Designing a minibinder for a PrcB C-terminal domain protein

The target was the PrcB C-terminal domain-containing protein from Calderihabitans maritimus.

Target sequence: MGQVLVGLEKLPAPQAANWVESLHRSAGVFQKKFGGYRVLLIAAGEKPTGGYDVKVEQVSLQEGKKWVVQVVFTEPKPGQMVTQAITYPYEVVAIPDDGHPIEVHKVEGKILEKLRIQEAE

Starting binder: SDGDPRAVLLSDGSVVELPRSRFRSNEDVRRYLEANPEVLERLRRSGIELYLRIGGELRMFRIPPQ

The two are predicted to dock like this:
Amino acid sequence: MGQVLVGLEKLPAPQAANWVESLHRSAGVFQKKFGGYRVLLIAAGEKPTGGYDVKVEQVSLQEGKKWVVQVVFTEPKPGQMVTQAITYPYEVVAIPDDGHPIEVHKVEGKILEKLRIQEAE
Amino acid sequence: SDGDPRAVLLSDGSVVELPRSRFRSNEDVRRYLEANPEVLERLRRSGIELYLRIGGELRMFRIPPQ
């Protein structure tokens, strides 16, 4: 079975990309199964400008028991030049559908906050 | 953000730090762990399989063997 895949262009099936396209404007963490993978969409929702970002910085399988995905949400810094257009920042990651549970944690420095994963149709 | 430590949640519920701003390749991670053997030993004992974003890509990092 495959590796962890990150990014829209790396998704295991075109149906996964279509799913992301249909949902990425809604804020939240969403999961759906595609082709032996569990695809996670981590979406910040509508932002007033560019300069916001969502990046999966780390994925781990902890002692063969659970997958932990660590994500960072970035905001523009004061004075940063940004595109003056509405954006919808998100990240996608595909985790092997291996029966182990997945947790997604927002990371800010040393602090981790577990995010709720919504199962999508 | 820039320079912030990257927390690694371990199976025992504890957290270790990997300073992400120093890492430009897996070699940099390895060098950090060699200089910080207590962190390396925690990772070895955890049985963790680890993927880290380095240089804009998420890559498997092979924890150095003993």

All structures and outcomes described here were predicted by computer, and none was measured in an experiment.

1. With binder glutamate 17 changed to arginine and leucine 58 to valine, the variant was predicted to hold the target about as tightly as its parent, the starting design. Position 17 lost its salt bridge to target Lys110, and the shorter Val58 reached target Val6 but no longer Val59. Those contacts seemed dispensable, and neither mutation was kept.

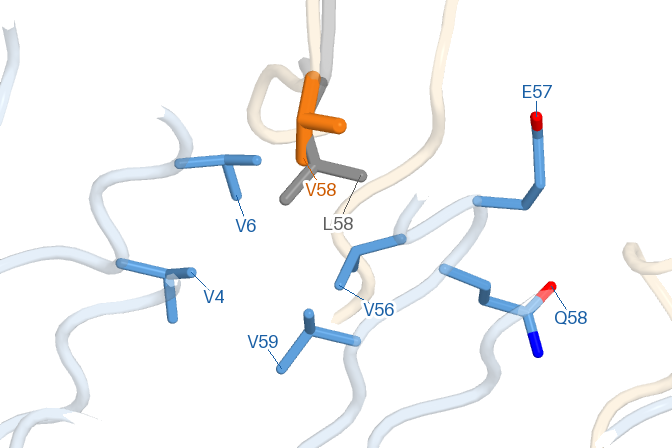
Leucine 58 to valine near target Val6 and Val59, with the old side chain gray, the new one orange and target residues blue. The close-ups each come from a single predicted structure, whose polar contacts are dashed; the discussion ignores those that don't recur across predictions.

2. In simulations, the variant with aspartate 2 to glutamine and arginine 53 to glutamate was predicted to bind far less favorably than the parent. It could not be placed reliably on the target. Binder Asp2 had made no lasting contact, but Arg53, on strand 3, had hydrogen-bonded to the backbone of target Val56 and Glu57 and formed a salt bridge with Glu91. A negative charge plausibly suited that acidic patch poorly.

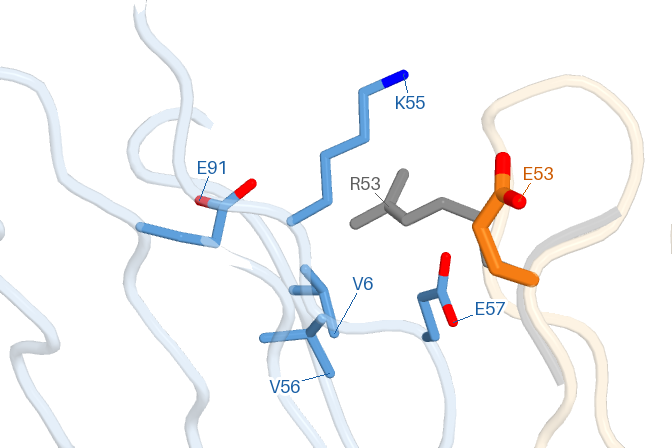
Arginine 53 to glutamate near target Val56, Glu57 and Glu91.

3. After valine 8 to lysine, leucine 9 to tyrosine and arginine 53 to phenylalanine, predicted binding deteriorated sharply. In the parent, Val8 and Leu9 on strand 1 rested against target Gln58 and His105. No dependable arrangement emerged to show new contacts, though phenylalanine could not have replaced the salt bridge to target Glu91.

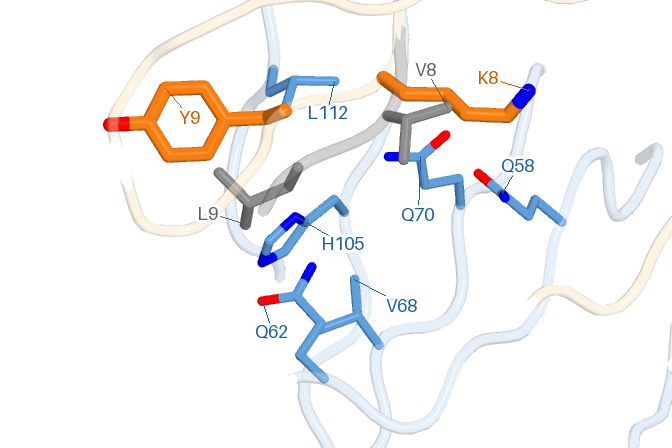
Leucine 9 to tyrosine and valine 8 to lysine near target Gln58 and His105.

4. With arginine 20 to asparagine, isoleucine 48 to tyrosine and arginine 53 to tyrosine, the binder was expected to hold on far more loosely. Its placement was uncertain. Removing the arginines that had paired with target Glu57 and Glu91 probably cost it electrostatic attraction.

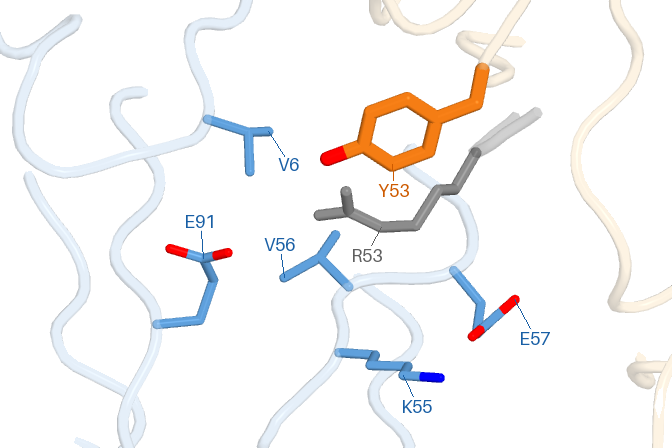
Arginine 53 to tyrosine near target Glu57 and Glu91.

5. The variant combining valine 8 to leucine with arginine 53 to histidine was predicted to bind less favorably, and it had no well-defined position in simulations. Leucine added bulk beside target Gln58, while histidine, shorter than arginine and mostly neutral, was likely a poor partner for target Glu91.

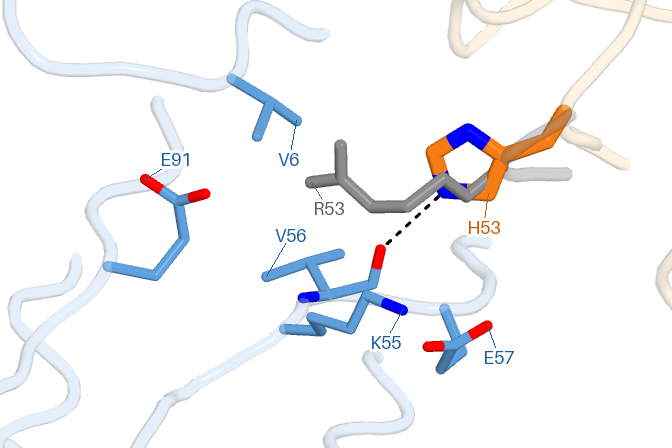
Arginine 53 to histidine near target Glu57 and Glu91.

6. Following aspartate 2 to glutamate, isoleucine 48 to methionine and arginine 53 to histidine, computed binding weakened. The new contacts were unresolved. Besides losing the arginine again, the binder gave up the branched side chain that had fitted against target Ser60 and Gln62.

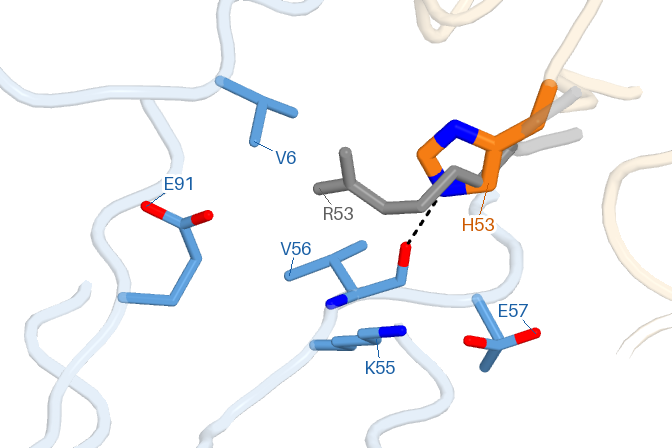
Arginine 53 to histidine beside target Lys55, Val56 and Glu57.

7. Mutating leucine 9 to arginine, isoleucine 48 to serine and leucine 50 to phenylalanine loosened the predicted grip. The original side chains had lain against target His105, Ser60 and Gln62, and Gln58, respectively. Changing their polarity or size may have spoiled that fit, but the modelled complex was too uncertain to tell.

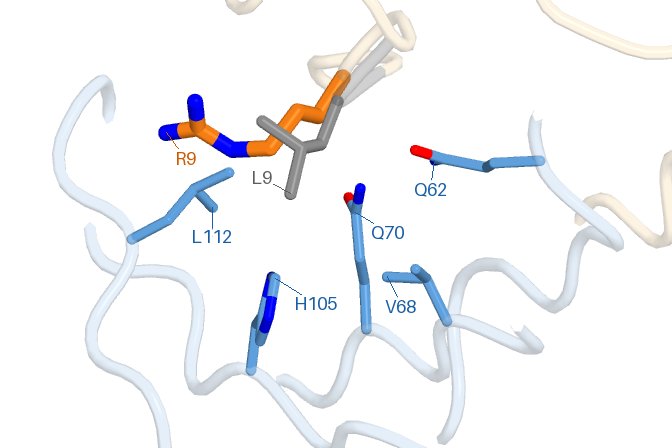
Leucine 9 to arginine near target Gln62, Gln70 and His105.

8. In simulations, aspartate 2 to threonine with isoleucine 48 to phenylalanine made predicted binding less favorable and left the docking unclear. Only Ile48 of the binder pair had steadily touched the target, so an aromatic ring crowding target Ser60 and Gln62 was one possible cause.

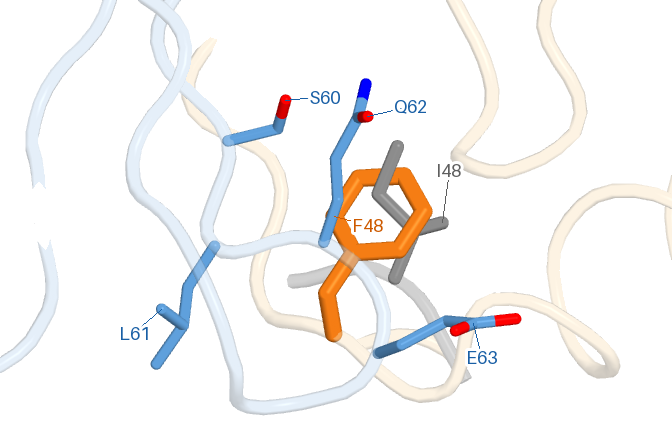
Isoleucine 48 to phenylalanine near target Ser60 and Gln62.

9. After valine 8 to glycine, serine 46 to threonine and glutamate 49 to leucine, predicted binding deteriorated greatly, and no trustworthy complex emerged. Binder Glu49 had lain against target Leu61 and paired with its backbone. Glycine removed the side chain touching target Gln58 and may also have made strand 1 too flexible.

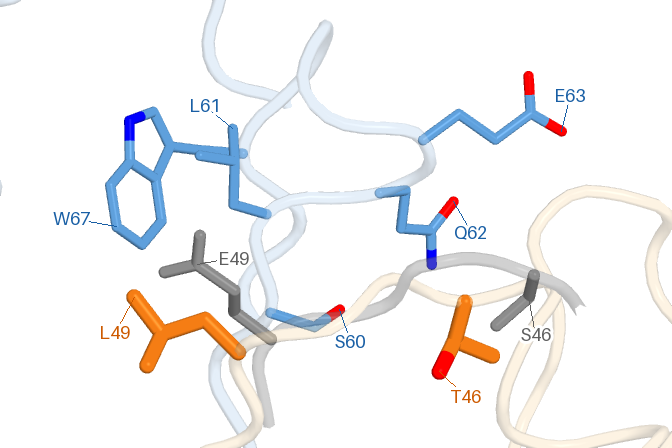
Glutamate 49 to leucine and serine 46 to threonine near target Leu61 and Glu63.

10. With valine 15 to tyrosine and glycine 47 to arginine, the binder was predicted to hold on more tightly. On strand 2, Val15 had only grazed target Leu112, whereas the larger Tyr15 leaned on target Lys110. In a loop that had made little contact, Arg47 lay against target Glu63 and formed a backbone hydrogen bond with it. Either gain could have helped, and this variant became the parent.

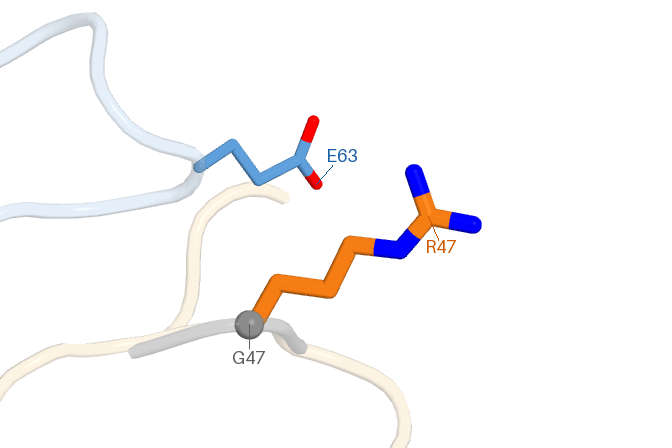
Glycine 47 to arginine beside target Glu63.

11. The variant with alanine 7 to arginine, leucine 10 to phenylalanine and leucine 58 to lysine was predicted to bind less favorably than the new parent. Binder Lys58 traded contacts with target Val6, Gln58 and Val59 for a salt bridge to Glu91. Binder Arg7 sat near the like-charged target Lys110, and the binder shifted, losing its backbone hydrogen bonds to target Gln70. These costs apparently outweighed the gains.

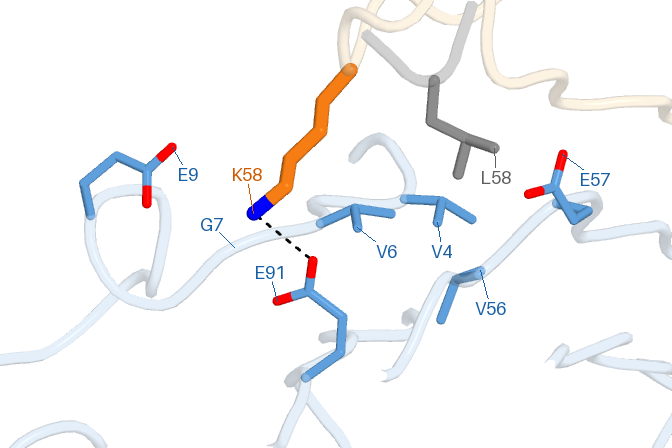
Leucine 58 to lysine near target Val6 and Glu91.

12. After alanine 7 to tyrosine and serine 46 to asparagine, modelled binding deteriorated. Binder Tyr7 added contacts with target Gly109 and Lys110, and Asn46, on helix 2, paired its backbone with that of target Glu63. Binder Glu17 lost its salt bridge to target Lys110, but variant 1 had tolerated that loss, so the contacts did not clearly explain the decline.

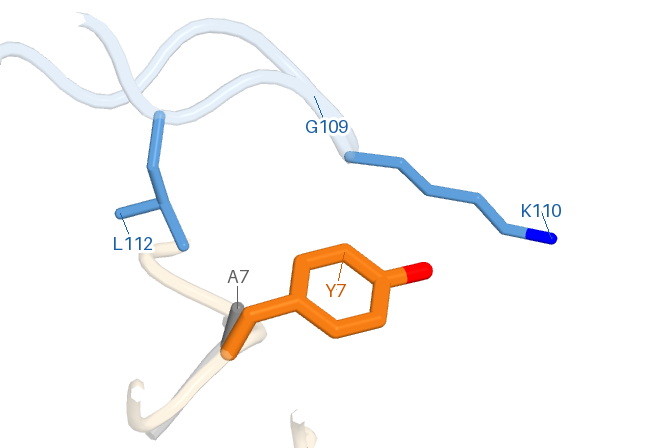
Alanine 7 to tyrosine near target Gly109 and Lys110.

13. Combining arginine 6 to serine, alanine 7 to tyrosine and serine 46 to asparagine tightened the predicted hold. Only position 6 differed from variant 12, so serine made the difference in this setting. Where binder Arg6 had brushed target Val72, Ser6 hydrogen-bonded to target Gln58, as did the backbone of binder Tyr7. The small polar residue perhaps let strand 1 sit better, although binder Val8 and Leu9 lost contacts. All three mutations were carried forward.

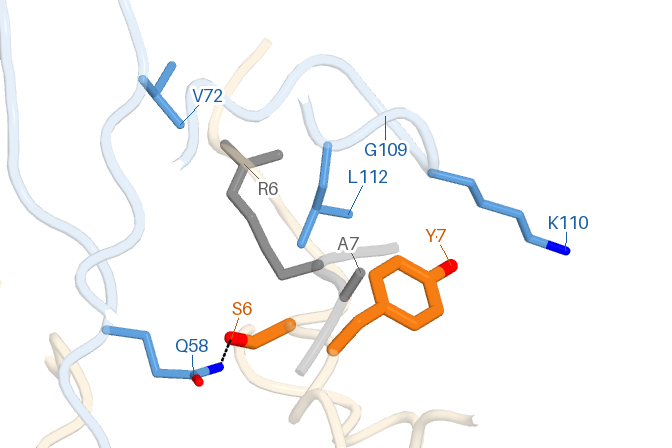
Alanine 7 to tyrosine and arginine 6 to serine near target Gln58 and Lys110.

14. In simulations, the variant with aspartate 2 to lysine, arginine 20 to asparagine and tyrosine 51 to leucine showed far less favorable predicted binding, with no reliable orientation. Binder Tyr51 had covered target Val4 and Val59 and hydrogen-bonded to both backbones. Losing its ring and hydroxyl, along with the salt bridge from binder Arg20 to target Glu57, probably contributed.

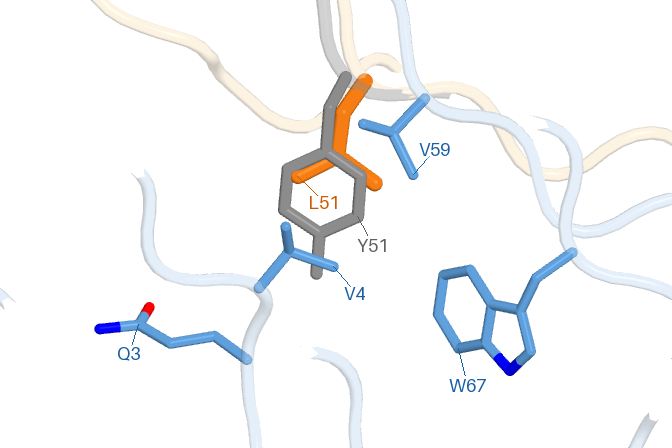
Tyrosine 51 to leucine near target Val4 and Val59.

15. Following tyrosine 7 to phenylalanine and arginine 47 to glutamine, computed binding fell steeply. Both positions kept their backbone hydrogen bonds, though binder Ser6 lost its bond to target Gln58. Removing a positive charge near target Glu63 may have mattered, but the contacts did not account for so large a drop.

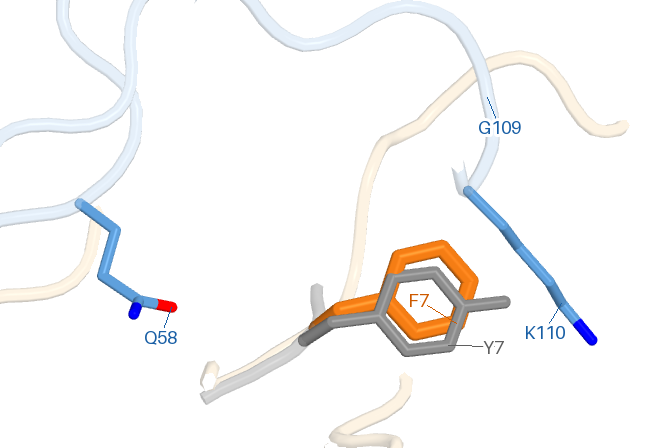
Tyrosine 7 to phenylalanine near target Gln58, Gly109 and Lys110.

16. With tyrosine 51 to phenylalanine and arginine 53 to glutamine, the binder was expected to hold on far more loosely. Its position was unresolved. The mutations removed both the hydroxyl that had reached the backbone of target Val4 and the charge facing target Glu91, suggesting that at least one was important.

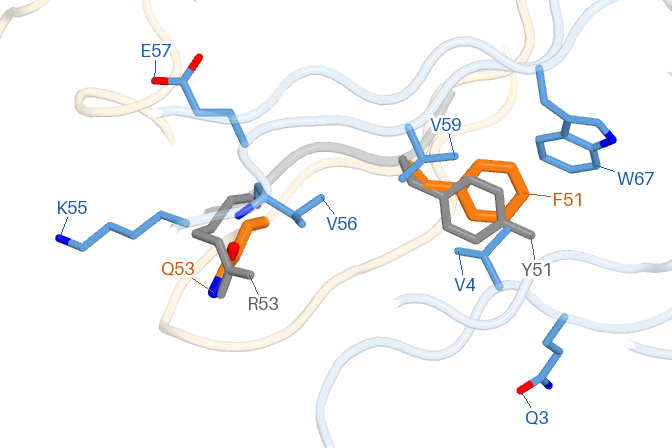
Tyrosine 51 to phenylalanine and arginine 53 to glutamine near target Val4 and Glu57.

17. The variant carrying leucine 9 to tyrosine, serine 11 to tyrosine and tyrosine 51 to leucine was expected to bind far less favorably and found no convincing fit in simulations. It lacked the ring against target Val4 and Val59, while the new tyrosines may have crowded the region around target Gln62.

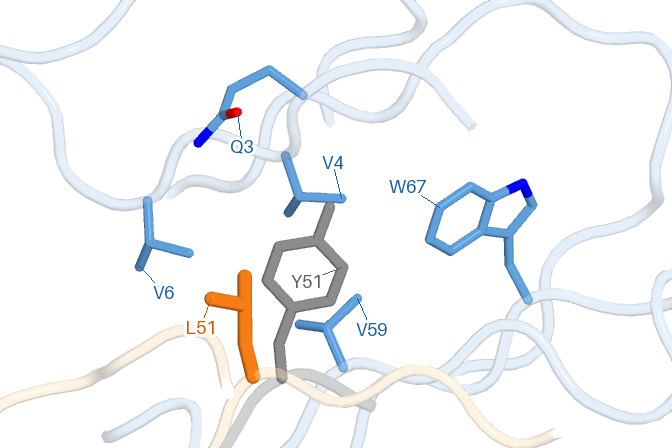
Tyrosine 51 to leucine near target Val4, Val59 and Trp67.

18. After leucine 9 to glutamine and leucine 52 to asparagine, predicted binding declined. Binder Gln9 kept the backbone bond to target Gln62, and Asn52 replaced leucine's packing against target Gln58 with a hydrogen bond. Elsewhere, binder Tyr7, Arg20 and Tyr51 lost polar links to target Gln58, Glu57 and Val4, respectively, apparently a poor exchange.

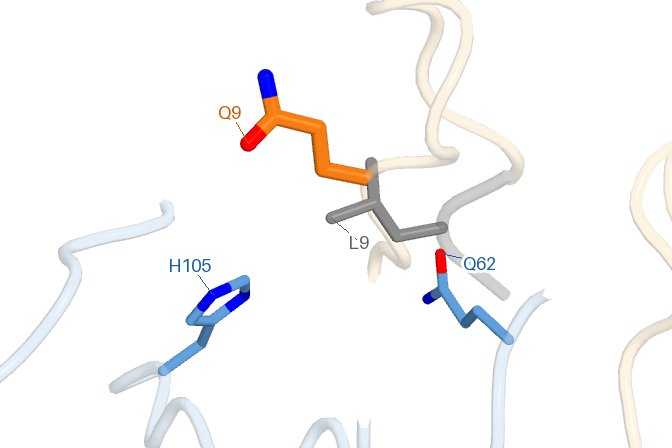
Leucine 9 to glutamine near target Gln62 and His105.

19. With glycine 3 to arginine, proline 5 to phenylalanine and glycine 55 to alanine, the binder was predicted to hold on more tightly. Binder Arg3 merely skimmed target Glu57, Val72 and Thr74, the other two positions still made no steady contact, and binder Leu58 newly reached target Val56. These contacts explained little, though replacing glycines may have steadied the loops. The mutations were kept.

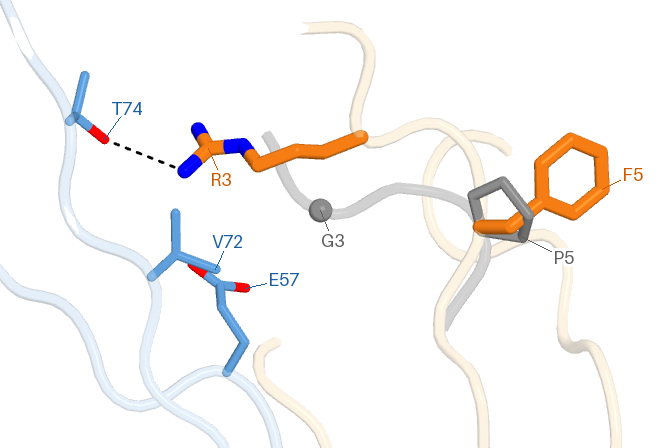
Glycine 3 to arginine and proline 5 to phenylalanine near target Glu57, Val72 and Thr74.

Variant 19, which inherited the mutations of variants 10 and 13, was the best overall. Its interface was confidently modelled, and its predicted binding was far better than that of the starting design.

Final binder: SDRDFSYVLLSDGSYVELPRSRFRSNEDVRRYLEANPEVLERLRRNRIELYLRIAGELRMFRIPPQ

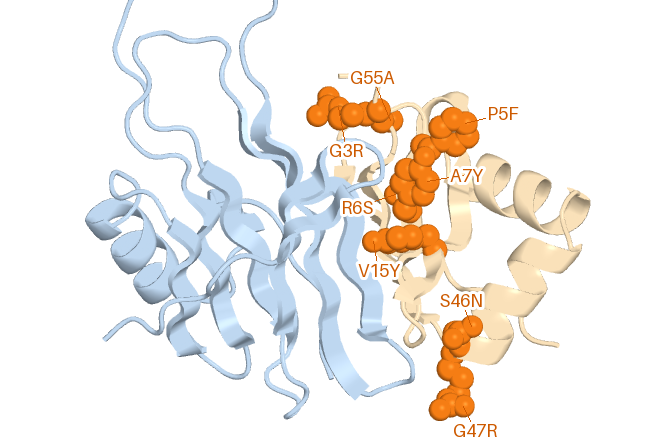
The final complex, with the target pale blue, the binder pale orange and side chains that differ from the start as orange spheres.

The predictions favored a binder whose strand 3 paired its backbone, at positions 49, 51 and 53, with target Leu61, Val59 and Glu57. Along that strand they favored branched Ile48, nonpolar Leu50 and Leu52 against target Gln58, a tyrosine at 51 offering both ring and hydroxyl to target Val4, and a long, positive Arg53 facing target Glu91. Around this core, the preferred binder had a small polar residue at 6 for target Gln58, tyrosines at 7 and 15 near target Lys110 and Leu112, Arg20 opposite target Glu57, and Asn46 and Arg47 beside target Glu63.

The predictions argued against putting like charges together, or adding Tyr7 and Asn46 to the binder while keeping Arg6. Every variant that replaced binder Val8, Leu9, Ile48, Tyr51 or Arg53 also fared worse, so those looked safest left alone, although none was mutated in isolation.